Shaping a nanobody against a four helix bundle

The target is a four helix bundle protein from Bacteroidota, possibly one domain of a larger chain. Its site is mostly helical: one stretch runs from K11 and K15 through I18 to E22 and D25, and another places L103 among the acidic E99, D102 and E106.

Target sequence: MATIQSFEDLKVWQKSRILCNEIFDLITTGKFSKDFALVDQINKSSGSVMDNIAEGFGRMGNKEFINFLTYTYGSALECKSQLYRALDRKYMSKEKSEELFDLIEEIKKMTNALISYLGHSDLKGQKFKVRDNKKG

Starting nanobody sequence: QVQLQESGGGLVQAGGSLRLSCAASGSSVSDYTMDWDRQAPGKQRELVATIFRSGSTLYADSVKGRFTISRDNAKNTVYLQMNSLKPEDTAVYYCNAGGGSFLPRRPPYWGQGTQVTVSS

This is the structural model for those sequences.
Amino acid sequence: MATIQSFEDLKVWQKSRILCNEIFDLITTGKFSKDFALVDQINKSSGSVMDNIAEGFGRMGNKEFINFLTYTYGSALECKSQLYRALDRKYMSKEKSEELFDLIEEIKKMTNALISYLGHSDLKGQKFKVRDNKKG
Amino acid sequence: QVQLQESGGGLVQAGGSLRLSCAASGSSVSDYTMDWDRQAPGKQRELVATIFRSGSTLYADSVKGRFTISRDNAKNTVYLQMNSLKPEDTAVYYCNAGGGSFLPRRPPYWGQGTQVTVSS
Repeated sequence: MATIQSFEDLKVWQKSRILCNEIFDLITTGKFSKDFALVDQINKSSGSVMDNIAEGFGRMGNKEFINFLTYTYGSALECKSQLYRALDRKYMSKEKSEELFDLIEEIKKMTNALISYLGHSDLKGQKFKVRDNKKG
Repeated sequence: QVQLQESGGGLVQAGGSLRLSCAASGSSVSDYTMDWDRQAPGKQRELVATIFRSGSTLYADSVKGRFTISRDNAKNTVYLQMNSLKPEDTAVYYCNAGGGSFLPRRPPYWGQGTQVTVSS
């Protein structure tokens, strides 16, 4: 297996990119596109899933990466909640909703697995000094 | 332990079709999210298609509308039906099991790969 050289190599980022593309297709067509408030909210939350992975990867330390991955996890939950609203408003089929819910659950599992991996590596590896230690 | 074996690759003319198979043993394919990935020479490995435990499917934009992932639980096999093939689909195709299995703590659950070559 090749080593992880960039954030594009991460499966969790690749699946988050698919999520963003699926959300874009939903929010740019039909009745969904006219619900400006929900469109704005879900575009931001889905983008945050993807972008926090990339930003966290670019940081020097595992601790900082973990912190950004917790934001990815939270944004995935927010996106899911917004998709429930879209489903209730009939903006997408039940089949499409099941596809997106499955994708979000996979992203959450991958995010947790990566957090766990980084936490184990931090115990065995070096710590990086760029830390946000609010509680420490 | 799940073991995966890809097959069905080969040489095909542009516009043609192929069906890849990923036969599993040791565990049921229905217990896993199953992915097809591909890697062309000198390029990064990319996600092509996913089938979730529920049976839901999603695709990369580059193959949407041309490729179909499916699962036959009775045969314990995942398929990738590839239609309207293009030279840029030329790659080694890999099947893998389990969501987020990039962790070095787990054995790799990836298959050996099968070569697809699309000639113009």

Numbering is sequential along each chain and follows no antibody scheme. All structures and binding effects here are computed rather than measured, and may be mistaken. Each trial mutates the nanobody and is compared with the incumbent, the best design so far.

The first trial, T33K in CDR1, sends computed binding sharply down. The threonine rests against the target's E106 and hydrogen bonds to it. Lysine could in principle pair with that glutamate, but the variant cannot be placed reliably on the target. Its long chain may not fit where threonine does.

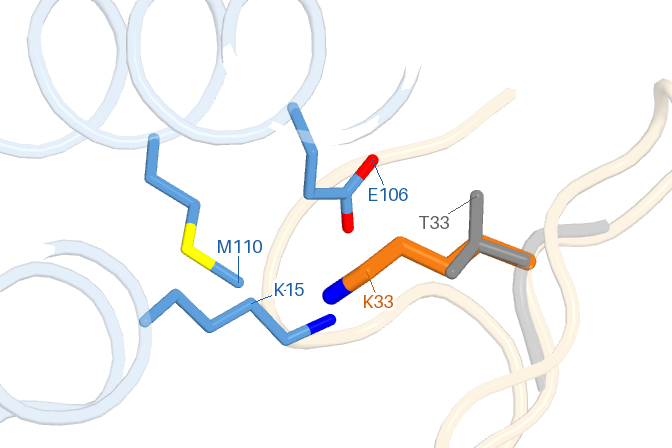
T33K overlaid on the earlier pose near target K15, E106 and M110, with the old side chain gray, the new one orange and target residues blue. In every panel, a dashed line is a polar contact in that particular model; the text counts only contacts that most of the models share.

T33R is also strongly disfavored by the calculation. No dependable pose emerges to show what replaces the bond to target E106. Both long cations fail here, perhaps through bulk or repulsion from the target's nearby K15.

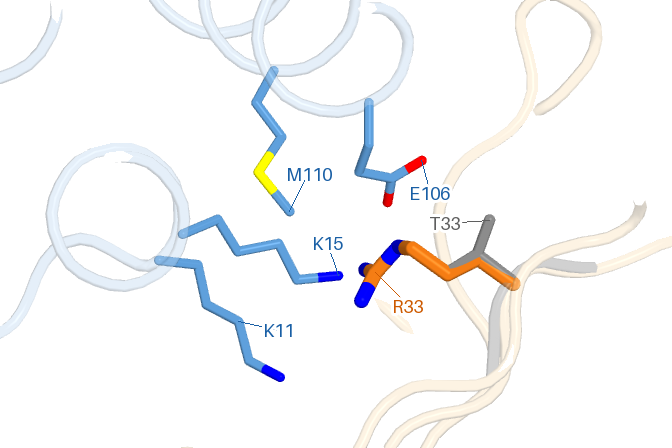
T33R overlaid on the earlier pose, with target K11, K15, E106 and M110.

With G99W in CDR3, predicted binding is much weaker. The glycine hydrogen bonds to target E106 through its backbone, and the variant's placement is uncertain. Tryptophan may crowd this close approach or forbid a loop shape that glycine allows.

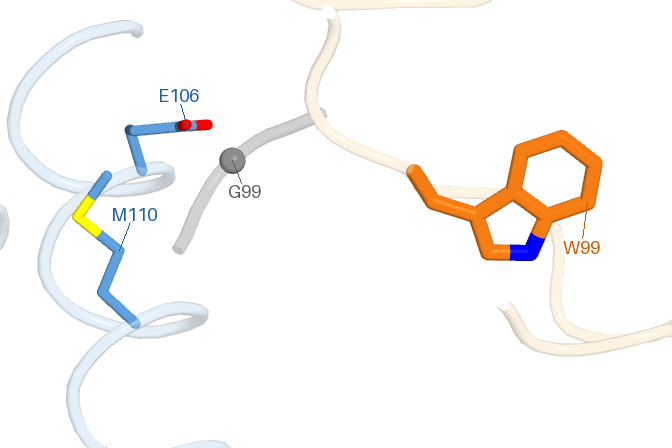
G99W overlaid on the earlier pose, with target E106 and M110.

F52H in CDR2 has a large negative predicted effect. The phenylalanine lies against target D102, L103 and E106. Histidine keeps a ring but yields no reliable complex, possibly because it is too polar a cover for the leucine.

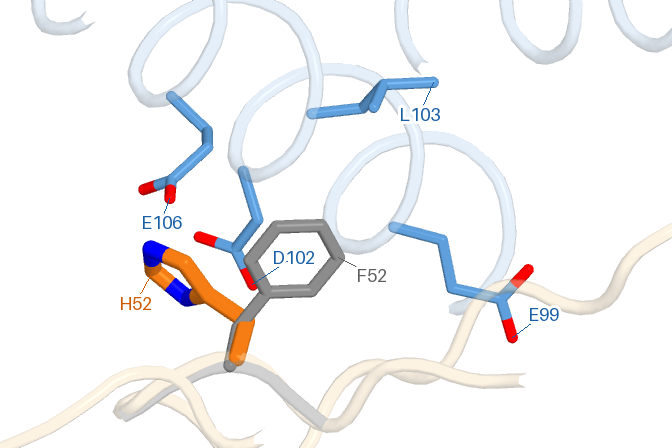
F52H overlaid on the earlier pose, with target E99, D102, L103 and E106.

S56D, also in CDR2, is predicted to weaken binding greatly. The serine touches target E99 and hydrogen bonds to D102. The variant finds no trustworthy pose, and repulsion between the new carboxylate and these acids is a likely cause.

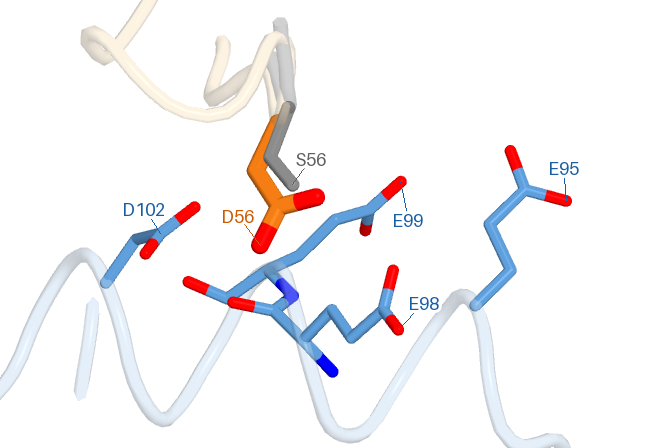
S56D overlaid on the earlier pose, with target E95, E98, E99 and D102.

Computed binding drops steeply with T50W in CDR2. The threonine only grazes target K15, which might suggest room to fill. Yet tryptophan leaves the complex poorly defined, so the space is probably too small for it.

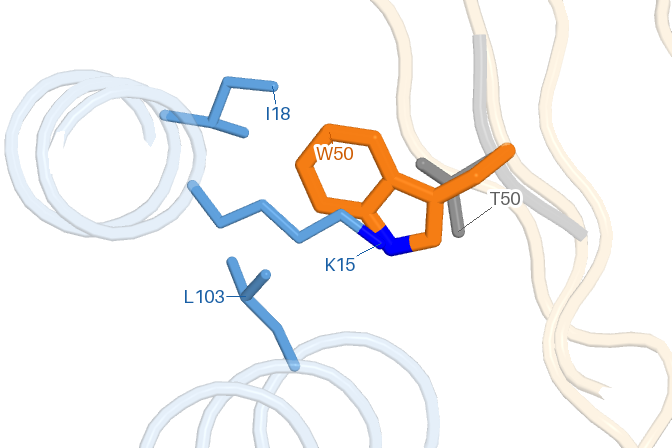
T50W overlaid on the earlier pose, with target K15, I18 and L103.

The calculation heavily disfavors T50Y as well. Tyrosine offers a hydroxyl, as threonine does, but holds it much farther from the backbone. Its pose is again unreliable, consistent with little room for a ring beside target K15.

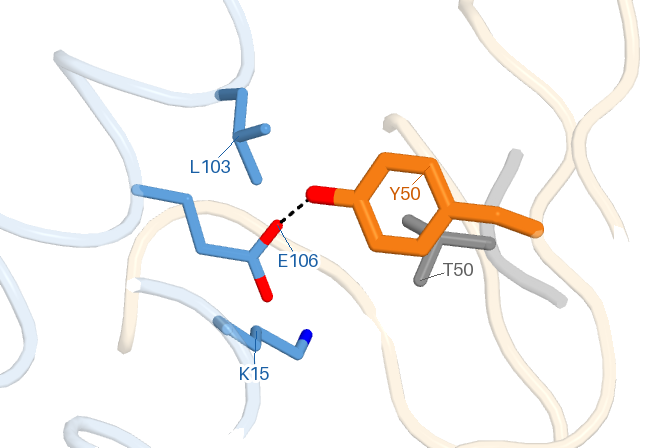
T50Y, with target K15, L103 and E106.

For F52D, predicted binding is far weaker. The mutation removes the nonpolar surface over target L103 and would put a negative charge between D102 and E106. Either could explain the lack of a credible pose.

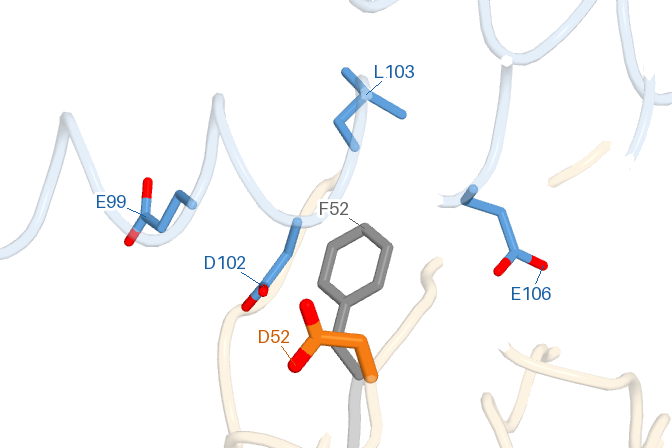
F52D overlaid on the earlier pose, with target E99, D102, L103 and E106.

S101R in CDR3 lowers computed binding by a wide margin. The serine has no lasting contact with the target and the variant has no settled position, so the contacts do not explain this result.

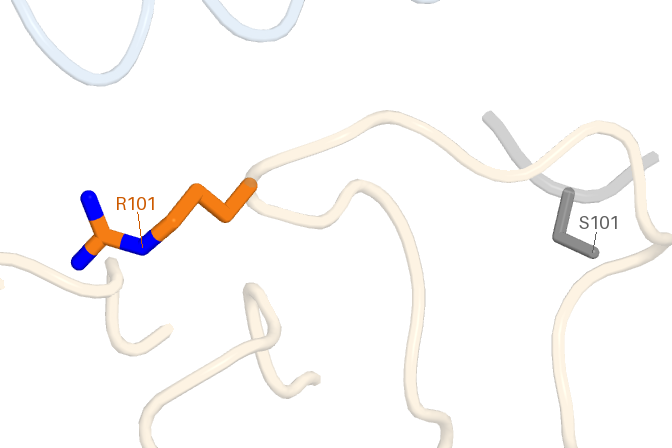
S101R overlaid on the earlier pose, with no target residue close enough to be drawn.

F52M is predicted to strengthen binding. Methionine keeps the contacts with target D102 and L103 and gives up E106, while the nanobody's framework L47 gains a contact with target Q14. Unlike histidine and aspartate it is nonpolar, and its flexibility may let it settle better than phenylalanine. The F52M design becomes the incumbent.

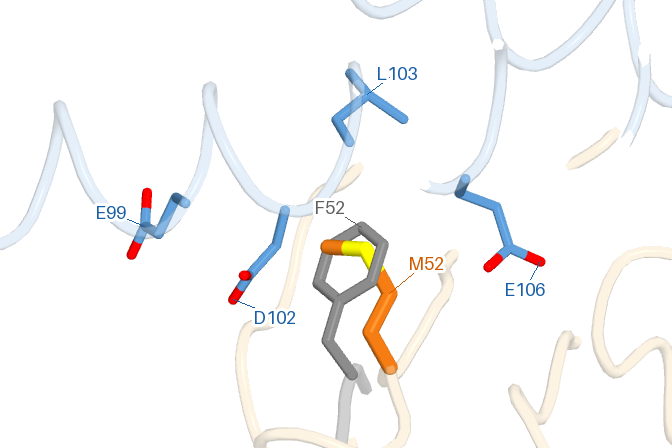
F52M, with target E99, D102, L103 and E106.

The predicted effect of D35S in CDR1 is strongly negative. The aspartate forms salt bridges with target K11 and K15, which neutral serine cannot replace. The variant has no reliable pose, suggesting that this charge pairing anchors the nanobody.

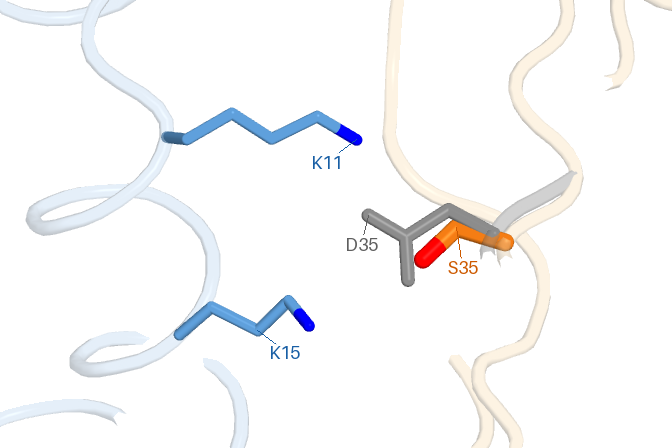
D35S overlaid on the earlier pose, with target K11 and K15.

With L58F in CDR2, computed binding goes up. The leucine touches target I18, E22 and L103; phenylalanine keeps these and also reaches E99 and L100. Elsewhere on the nanobody, T50 meets target K15, M52 meets E106, and D61 hydrogen bonds to N21. The broader ring seems to fill the space between the helices more fully, and L58F joins F52M in the incumbent.

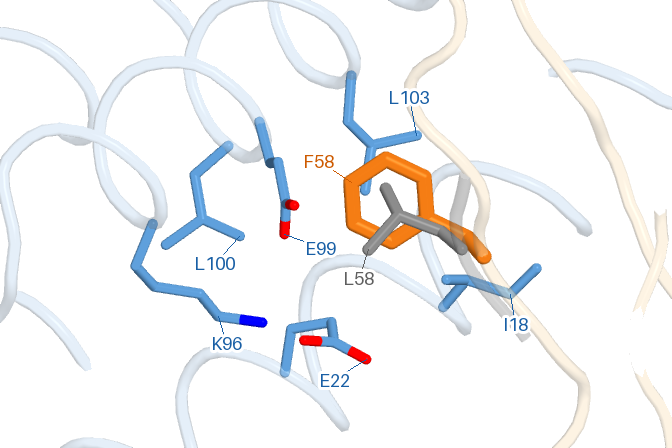
L58F, with target I18, E22, K96, E99, L100 and L103.

S56G+F102W is disfavored by the calculation. Glycine loses the serine's hydrogen bond to target D102 and only brushes E99. In CDR3, tryptophan trades the phenylalanine's contacts with target I4 and L114 for K11, M110 and A113. The nanobody's Q44 also loses its bond to target S6, and T50 its contact with K15. Neither mutation can be blamed alone, and neither is kept.

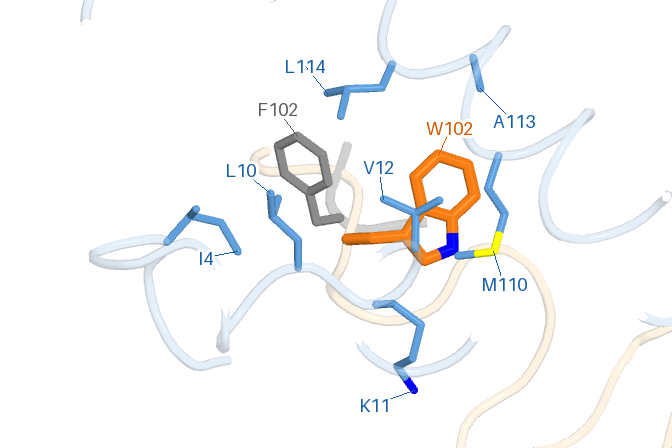
F102W, with target I4, K11, M110, A113 and L114 among the residues drawn.

T50S makes predicted binding much weaker. Serine hydrogen bonds to target K15, which threonine simply leans against, but the pose shifts and the nanobody's D61 loses its bond to target N21. A new hydrogen bond is thus no guarantee of improvement. Since larger and smaller residues both fare badly, threonine's compact, branched shape appears to matter.

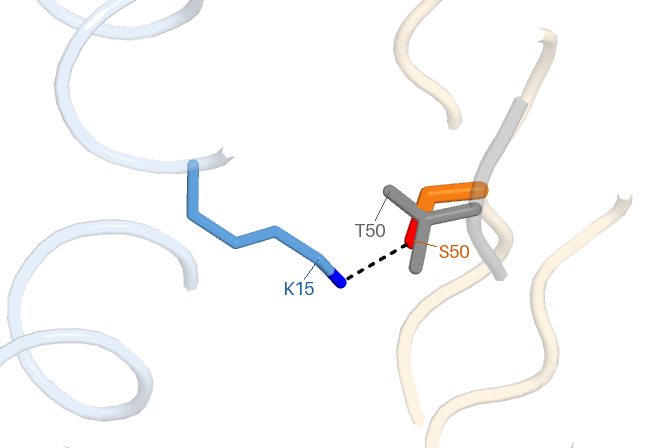
T50S, with target K15.

R105N+R106N in CDR3 is favored by the calculation. Neither position holds a steady target contact before or after. The nanobody's L103 gains a contact with target A113, while T50 loses its contact with K15. Removing positive charge may alter the loop or ease repulsion from target lysines, but the contacts give no clear explanation and do not separate the two mutations. Both enter the incumbent.

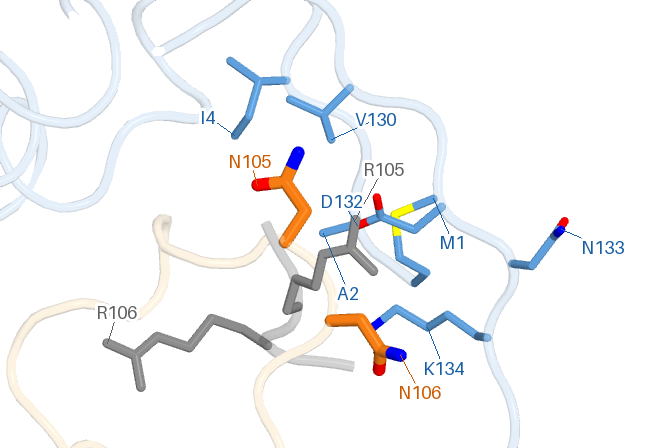
R105N+R106N, with target M1, A2, I4, V130, D132, N133 and K134.

For M52L, the predicted effect is positive. In the incumbent, methionine touches target L103 and E106; leucine touches D102 as well. The nanobody's T50 regains target K15, although F58 loses L100. Taken together, the variants at 52 suggest that a medium-sized aliphatic side chain best covers the target's leucine and the stems of the neighboring acids. L52 is carried forward.

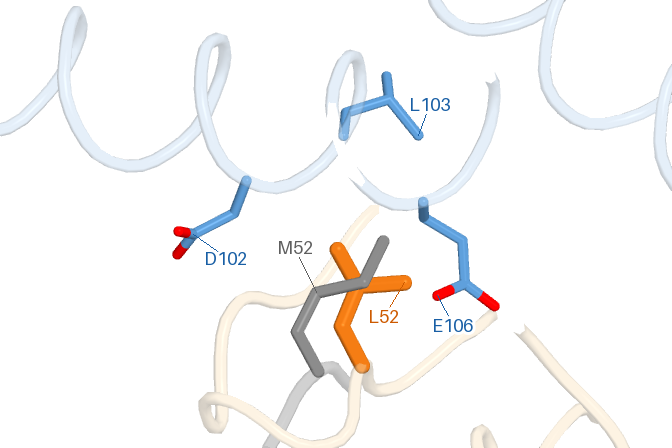
M52L, with target D102, L103 and E106.

G100R in CDR3 is predicted to weaken binding. In the incumbent, this glycine makes a backbone hydrogen bond to target E106, whereas arginine finds no steady partner. The pose shifts, separating the nanobody's L47 from target I18, T50 from K15, and S56 from D102. Glycine probably lets the loop approach the helix in a way arginine cannot.

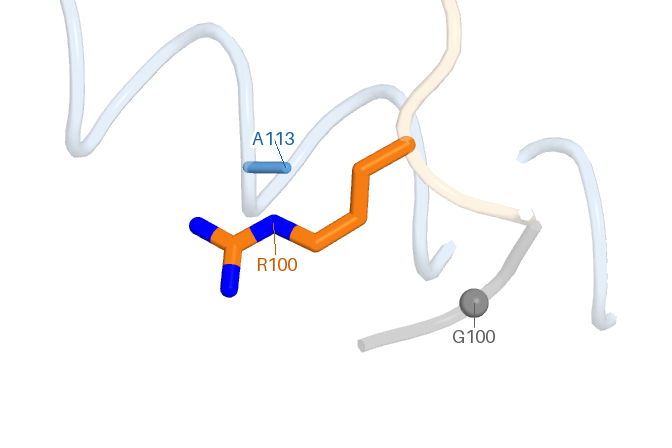
G100R, with the old nanobody overlaid on the new pose and target A113 drawn.

S56A leaves computed binding essentially unchanged. Alanine still touches target E99 but loses the contact and hydrogen bond with D102. That bond therefore seems dispensable, and the earlier failure of aspartate more likely reflects its charge or size. The incumbent keeps serine.

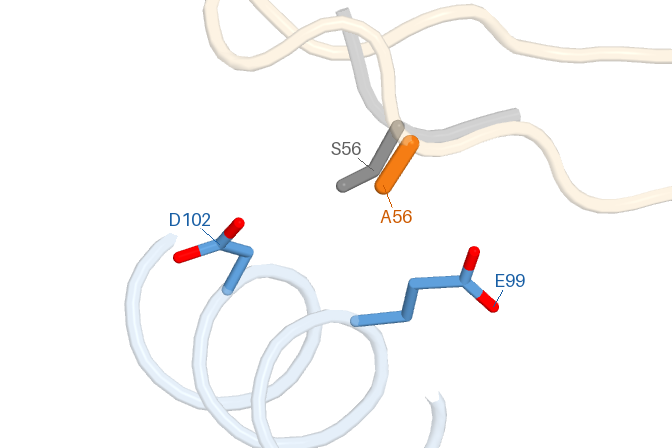
S56A, with target E99 and D102.

The best design overall carries F52L+L58F+R105N+R106N. Its predicted binding is far stronger than that of the starting nanobody, and its interface is modelled with confidence.

Final nanobody sequence: QVQLQESGGGLVQAGGSLRLSCAASGSSVSDYTMDWDRQAPGKQRELVATILRSGSTFYADSVKGRFTISRDNAKNTVYLQMNSLKPEDTAVYYCNAGGGSFLPNNPPYWGQGTQVTVSS

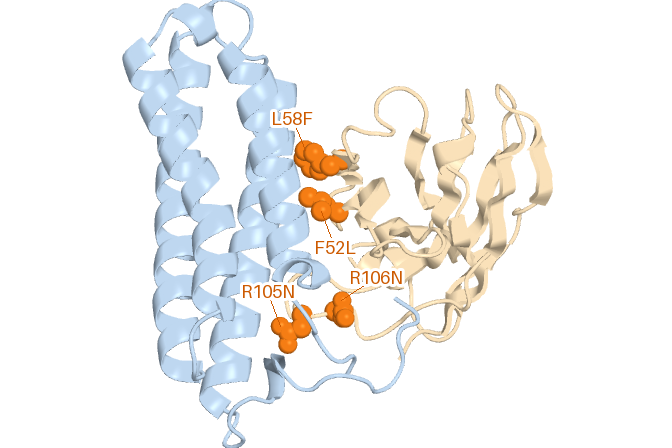
The whole final complex, with the target pale blue, the nanobody pale orange and the side chains that differ from the start as orange spheres.

Against this target, the predictions favor a nonpolar center bordered by matched charges. The center needs an aliphatic residue at nanobody position 52, with leucine the best tried, over target L103, and phenylalanine at 58 spanning target I18 and L103. Framework L47 adds contact with target Q14, K15 and I18. At the border, the nanobody's D35 pairs with target K11 and K15, D37 with K11, and K64 with E22 and D25, though of these only D35 is tested by mutation.

The predictions also favor keeping the close approaches small: threonine at nanobody positions 33 and 50, serine or alanine at 56, glycine at 99 and 100, and serine at 101. Asparagines at 105 and 106 are preferred to arginines as a pair. The changes to avoid are acids facing the target's acidic patch, polar residues at 52, loss of the charge at 35, either rings or serine at 50, and bulk in place of the two glycines. Long cations at 33, 100 and 101 are disfavored too, however inviting the target's negative charge may look.